# Fitting a helical minibinder to a DUF4398 protein

The target was a bacterial DUF4398 domain-containing protein, or possibly one domain of it.

Target sequence: MILIILLFLLFGREKPPTQELANAEKAVAEAKEKEADVYAQDLFSKAEDSLKRAKNLNQEKKYKEAKKAAEETVTLAREAMTQGESNKAKMKAEIEQMIPEVRKKIDELKTLLGKSSRQMGPQERKELQTLIQKWEDELNGIEGMVKDGKIRQAYDQLVSLKKEVDTRYERSVPSPEERKGIK

The binder's starting sequence, 63 residues long: SLSPEEIKKIIMEILFIIIEINQKILEEIDKRGLKGKEAEIVKKYAFIEIDIAHKLLKILRDQ

Predicted structure:
């Protein structure tokens, strides 16, 4: 009786999926190192949840289910890494298109500043000059963030800067249709 | 013969390879500083192929 029970315990058990769990932990950690939590949050969160489920199933000794969940975790983590890399590349491309657009509007406002002695008082001219210097400094900082690989931070700051520049530009520079006197 | 699960894993691996190839193309365009109409066309289709592959991976995962 005792020997048969011992043999069943030694030879009749499903074994814990130790390697698959280790692979899943490594894949999630690698995805986070590659910033998938920043650039592919939804998929990364699914990978984290799947890892937690795999560990819970293992603790419940549901080893086949734990193995399946661990393998699904690796797939989700790999998807998060590739989606995150694609999203980061798209965001960098958007930054690279936006910077020249913003700089062009700043340059047009600088040109307007040089022409508008009668239409703009001394205080308004000083305020615009100060604002232009602030924007140029911010744009230089954003370019530095791109070089440092801080693409999310650069994007968020550039969107904010673009909003400020666009707002001031629209007050000072009429649209092409307004300039042509469509009344 | 291959089980349905084995076929699914092979297809998913092929889709990951397609993604990796297109990401390397985008990376090479950026590294070389290639600009202009031809570079923009290649980048556009590389992003489209990556997006298609991710959608197919989602379909296979949800089965």
């Amino acid at each position: 009786m005792i020997l048969i029970i011992l043999l069943f315990l030694l030879f009749g058990r499903e074994k814990p999926p130790t390697q698959e769990l280790a692979n899943a932990e490594k894949a999630v950690a690698e995805a986070k190192e590659k910033e998938a939590d920043v650039y592919a949050q939804d998929l990364f969160s699914k990978a984290e949840d799947s890892l937690k489920r795999a560990k819970n199933l293992n603790q419940e000794k549901k080893y086949k289910e734990a193995k399946k969940a661990a393998e699904e975790t690796v797939t989700l983590a790999r998807e998060a890494m590739t989606q995150g890399e694609s999203n980061k590349a798209k965001m960098k491309a958007e930054i690279e298109q936006m910077i020249p657009e913003v700089r062009k509007k700043i340059d047009e406002l600088k040109t307007l500043l040089g022409k508008s002695s009668r239409q703009m008082g001394p205080q308004e001219r000083k305020e615009l000059q100060t604002l232009i210097q602030k924007w140029e400094d911010e744009l230089n900082g954003i370019e530095g963030m791109v070089k440092d690989g801080k693409i999310r931070q650069a994007y968020d700051q550039l969107v904010s800067l673009k909003k400020e520049v666009d707002t001031r530009y629209e007050r000072s520079v009429p649209s092409p249709e307004e300039r042509k006197g469509i009344k | 013969s291959l089980s349905p699960e084995e076929i699914k894993k092979i297809i998913m691996e092929i889709l990951f390879i397609i993604i990796e190839i297109n990401q390397k193309i985008l990376e090479e365009i950026d590294k070389r500083g290639l600009k202009g109409k031809e570079a923009e066309i290649v980048k556009k289709y590389a992003f489209i192929e990556i997006d298609i592959a991710h959608k197919l991976l989602k379909i296979l995962r949800d089965q």

The site was a helical surface, formed mostly by the target's stretch from T75 to Q97. Charged R78 and E79 lay toward one end, polar T82, Q83 and S86 in the middle, and A89, K90 and K92 toward the other end. The binder faced it with two helices.

All structures were computed, and each effect came from comparing predicted interfaces, with nothing measured. Every step edited the running best and was judged against it.

## Binder helix 2

Step 1 was H54F, and its predicted effect on affinity was detrimental. Binder H54 had rested against target T82 and Q83 and hydrogen-bonded to both, including the backbone of Q83. Phenylalanine offered a ring without hydrogen-bonding atoms, a plausible reason for the loss, although the variant could not be placed reliably on the target.

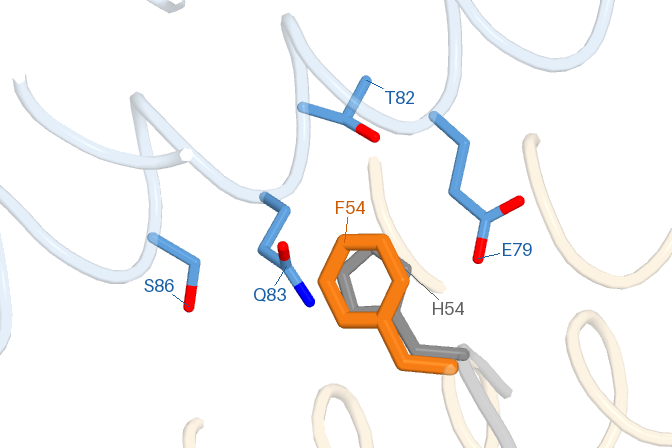
H54F beside target E79, T82, Q83 and S86, with the old side chain in gray, the new one in orange and target residues in blue. Each close-up shows one of several predicted models, with close polar atoms joined by dashes; the discussion ignores those that don't recur across predictions.

Step 2 made the F47L variant, which was predicted to bind worse. The binder's phenylalanine had lain against target A89 and K90. Leucine kept the position hydrophobic, but no dependable binding geometry emerged, so the contacts left the loss unexplained.

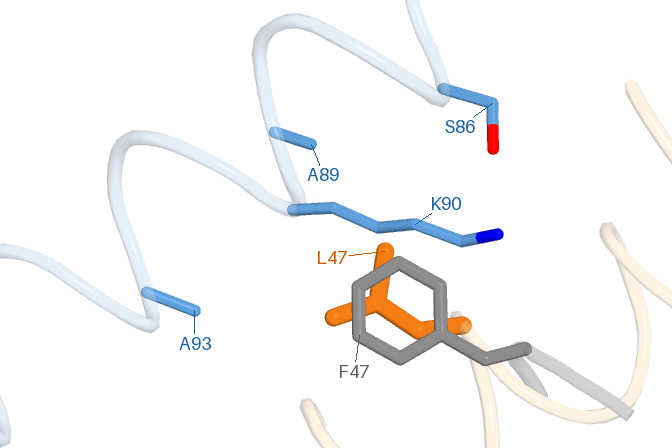
F47L near target S86, A89, K90 and A93.

Step 3 introduced Y45R, and predicted binding was greatly improved relative to the running best. Neither tyrosine nor arginine at this binder position touched the target steadily, so direct contacts did not explain the gain. An effect on the binder's fold or overall charge was possible. Y45R was carried forward.

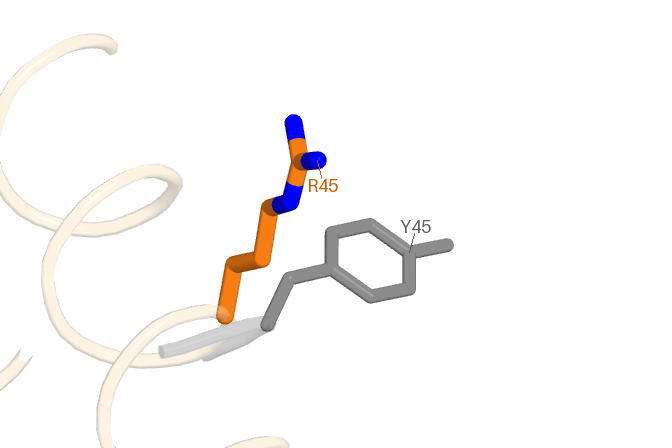
Y45R, with no target residue close enough to be drawn.

In step 4, R61Y was predicted to strongly disfavor complex formation. Binder R61 had leaned on target L76 and E79 and formed a salt bridge with E79, despite the nearby positive charge of target K46. The tyrosine variant had no trustworthy placement. A neutral, rigid ring presumably substituted poorly for a flexible chain with a charged tip.

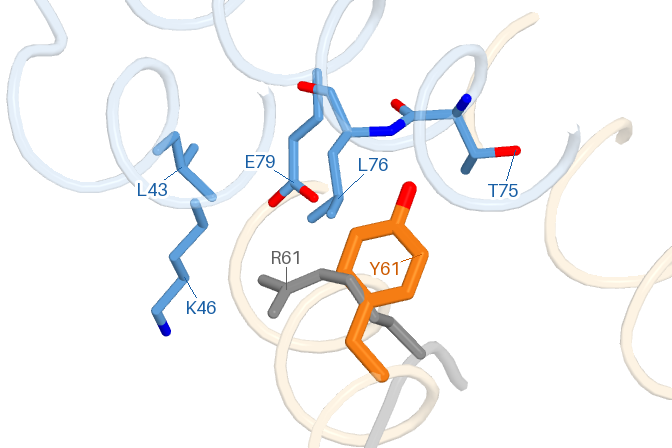
R61Y among target L43, K46, T75, L76 and E79.

## Binder helix 1 and its neighbors on helix 2

Step 5 combined E20Q and D30S, with a detrimental effect on expected affinity. Binder E20 and D30 had formed salt bridges with target R78 and K92, respectively. Afterward Q20 held no steady contact, and S30 only grazed K92. Removing D30 also removed a possible repulsion from target E96, but the lost charge pairs apparently mattered more. Neither edit's share could be isolated.

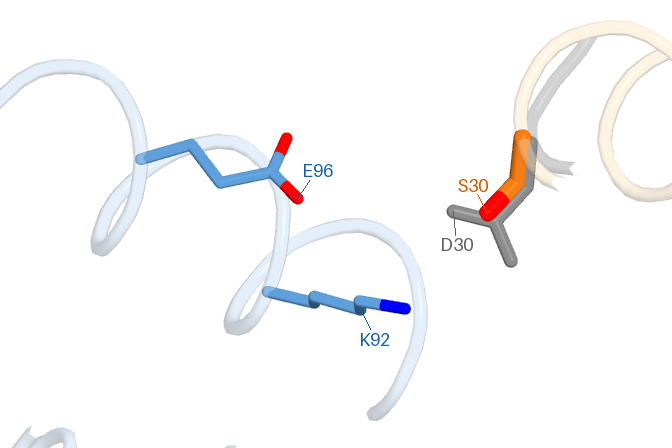
D30S near target K92 and E96.

Step 6 paired Q23W with R61A, and the variant was predicted to bind far worse. Binder Q23 had hydrogen-bonded to the backbone of target T82 and rested on E85. Tryptophan may have been too bulky there, while alanine at binder position 61 could not form the salt bridge to target E79. No reliable complex emerged, and either edit could have been responsible.

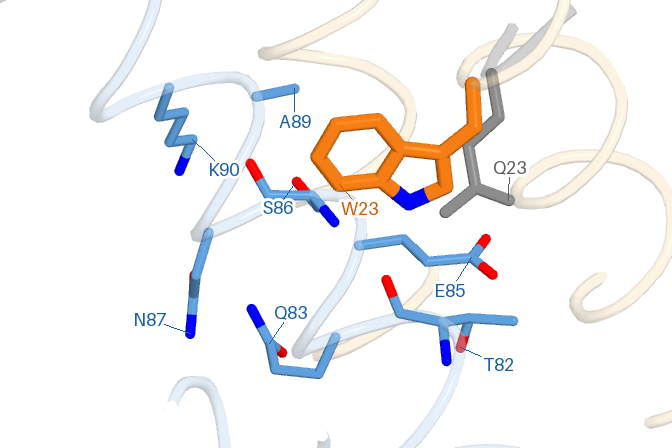
Q23W laid onto the earlier design's pose, with target T82, Q83, E85, S86, N87, A89 and K90.

Step 7 brought F16R and K43I together, and computed binding was greatly weakened. Binder F16 had covered target R78 and E79, whereas binder K43 had only brushed target E96. Charged side chains have hydrocarbon stems on which a ring can lie, and F16R may have exchanged that packing for repulsion from R78. The second edit and an uncertain binding geometry kept this reading tentative.

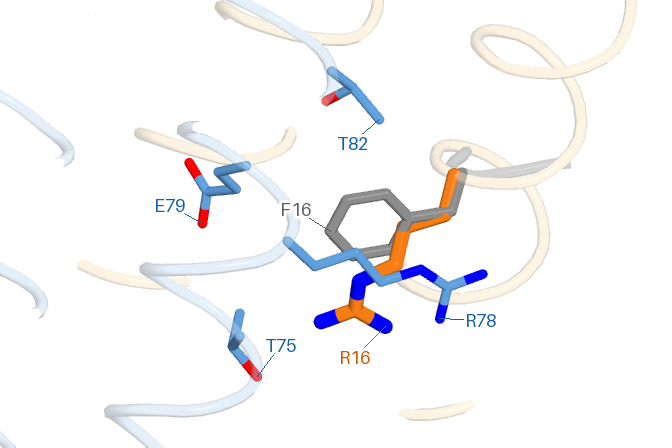
F16R laid onto the earlier design's pose, with target T75, R78, E79 and T82.

## The target's stretch from R78 to S86

Step 8 applied H54F to the design now carrying Y45R, and it was predicted to strongly disfavor complex formation. F54 still sat against target T82 and Q83, but the histidine's hydrogen bonds were gone. Binder D51 also lost its salt bridge to target K90, and binder R61 its packing against target E79. Together with step 1, this suggested that a nonpolar ring was a poor match for this polar patch.

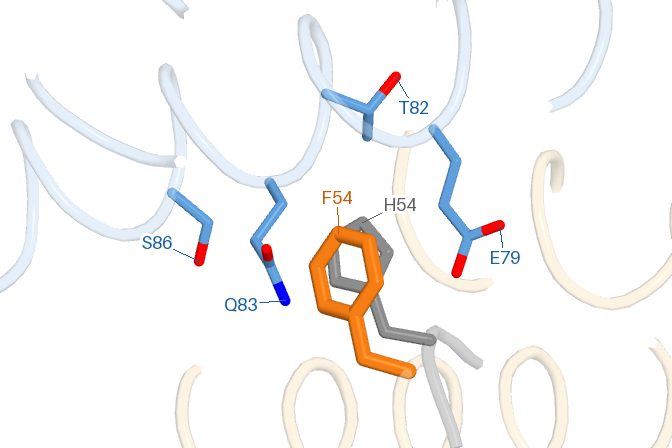
H54F with target E79, T82, Q83 and S86.

Step 9 was E13D, and its modelled effect on affinity was detrimental. Binder E13 had formed a salt bridge with target R78, which D13 scarcely reached. Aspartate has the same charge as glutamate but is one methylene shorter, so the loss probably came down to length.

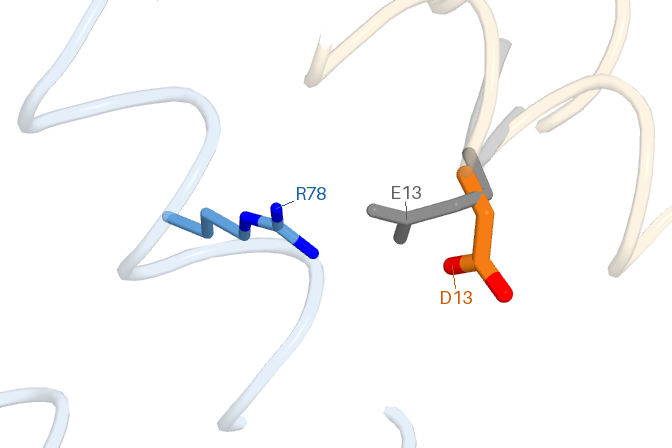
E13D beside target R78.

Step 10 made the I50R variant, which was expected to bind far worse. Binder I50 had made only glancing contact with target S86, and the arginine variant found no convincing position on the target. A long, charged side chain may have been hard to accommodate so near the middle of the interface.

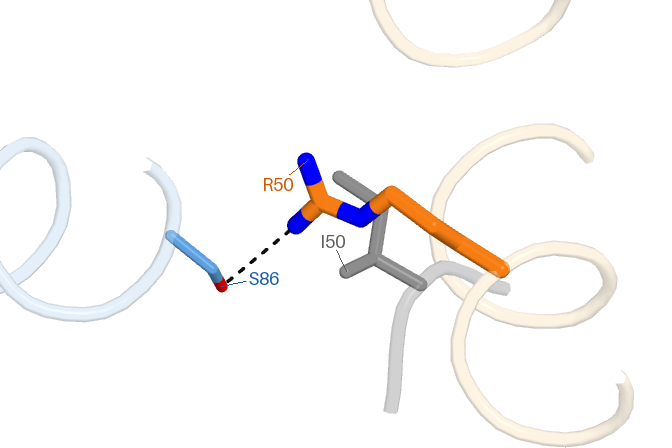
I50R beside target S86.

## The target's stretch from T82 to A93

Step 11 introduced F47D, and predicted binding was about unchanged, so the running best stayed. Binder F47 had lain across target A89, K90 and A93, while D47 made no lasting contact. Elsewhere, binder Q23 gained packing against target T82, binder D30 no longer sat close to target E96, and binder D51 lost its salt bridge to target K90. These shifts may have cancelled out. They did not explain why aspartate was tolerated when leucine, tried before Y45R was present, was not.

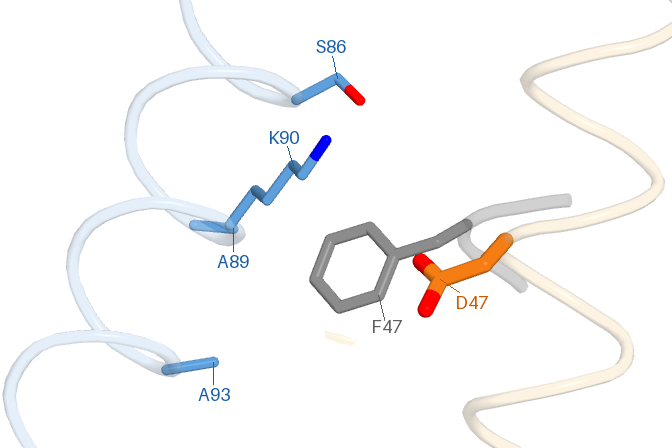
F47D near target S86, A89, K90 and A93.

In step 12, Q23N and I50N together were predicted to strongly favor complex formation. Binder N23 kept the hydrogen bond to the backbone of target T82, replaced packing against E85 with a hydrogen bond, and settled against S86. Binder N50 both touched and hydrogen-bonded to that serine. Binder E20, L26 and D30 gained packing against target T82, A89 and K92, respectively, although binder D51 lost its salt bridge to target K90 and binder H54 its hydrogen bond to target T82.

Compact amides may have suited the polar center and let the helices sit more snugly, which would also fit the outcome with bulky arginine at position 50. Neither edit was tried alone, so the credit belonged to the pair. Both were carried forward.

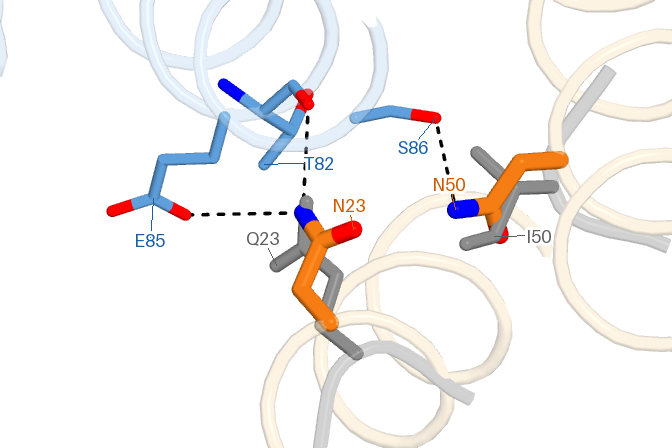
Q23N and I50N with target T82, E85 and S86.

## Around target E79

Step 13 was R61N, and its predicted effect on affinity was severely detrimental. Binder N61 hydrogen-bonded to target E79, but the salt bridge and the packing against target L76 and E79 disappeared. Binder L57 also lost contact with E79. A short, neutral amide apparently could not replace arginine's combination of reach and charge.

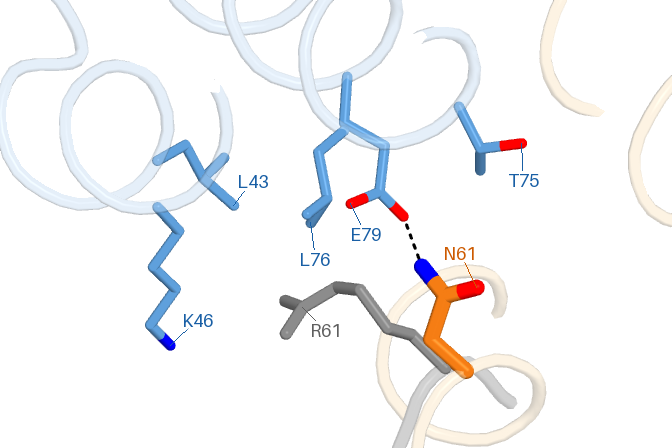
R61N among target L43, K46, T75, L76 and E79.

Step 14 combined N23R and R61Y, giving a variant predicted to bind far worse. The edits removed both the binder asparagine that hydrogen-bonded to target T82 and E85 and the binder arginine that paired with target E79. The new complex was too uncertain to interpret. Because R61Y alone had already been costly in step 4, little could be concluded about N23R.

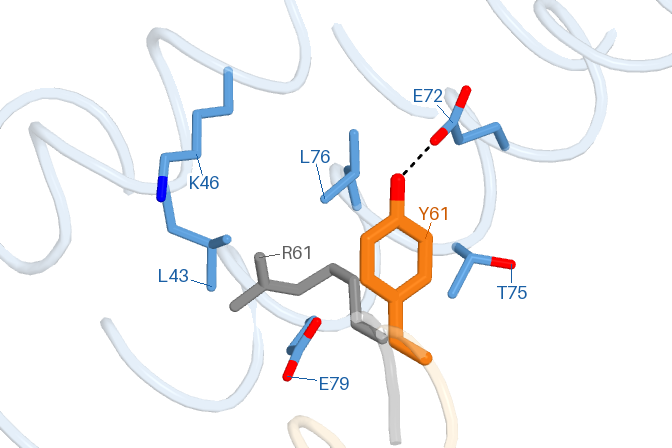
R61Y among target L43, K46, E72, T75, L76 and E79.

Step 15 introduced F16H, and modelled binding was greatly weakened relative to the running best. Binder F16 had spread over target T75, R78 and E79, whereas the histidine variant could not be positioned with confidence. Histidine's ring is smaller and more polar, so this result, consistent with step 7, suggested a need for a broad hydrophobic face.

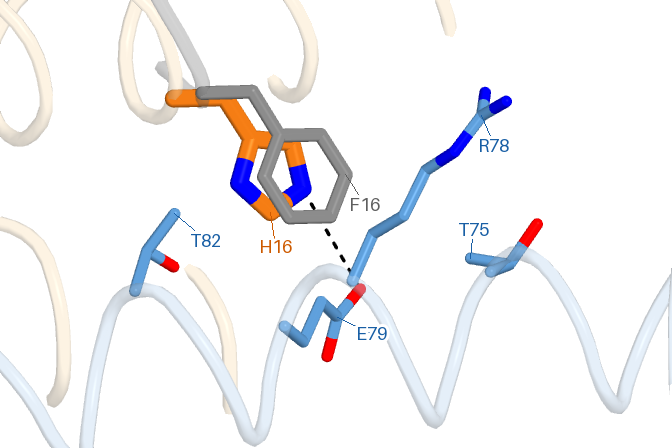
F16H beside target T75, R78, E79 and T82.

## Around target Q97

In step 16, E40T was predicted to leave complex formation essentially unaffected. Binder E40 had only skimmed target Q97, and T40 made no steady contact, so there was probably little to lose. The edit was not kept.

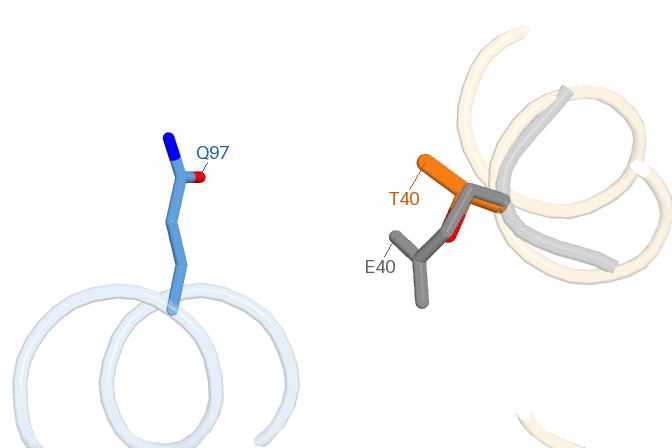
E40T near target Q97.

## The whole interface

The overall best was the design from step 12, carrying Q23N, Y45R and I50N. It was predicted to bind far better than the start, and its interface was modelled with confidence.

Final sequence: SLSPEEIKKIIMEILFIIIEINNKILEEIDKRGLKGKEAEIVKKRAFIENDIAHKLLKILRDQ

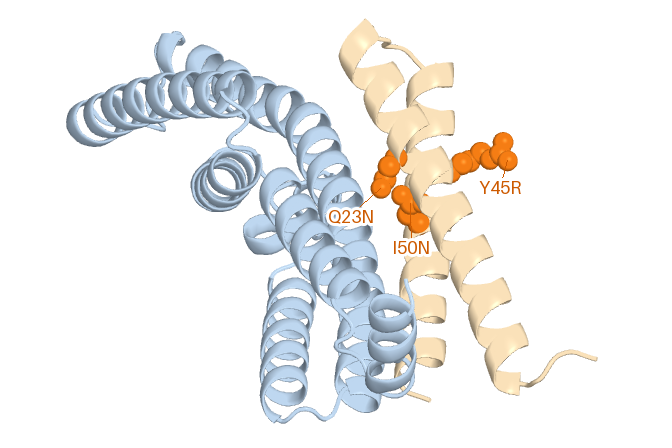
The whole final complex, with the target in pale blue, the binder in pale orange and the side chains changed by Q23N, Y45R and I50N as orange spheres.

Around target R78 and E79, the predictions favored a hydrophobic ring at binder position 16, a glutamate long enough to reach R78 at 13, and an arginine to pair with E79 at 61. At the polar center, they favored histidine at binder position 54 and the asparagine pair at 23 and 50. They also favored keeping binder E20 and D30, tested only together, opposite target R78 and K92, and arginine at binder position 45 for reasons the contacts did not reveal.

Binder position 40 tolerated threonine, and position 47 gave mixed evidence. The changes to avoid, by these predictions, were shortening or neutralizing the salt-bridging side chains just named, making position 16 polar, and bringing bulky or purely hydrophobic replacements into the polar center.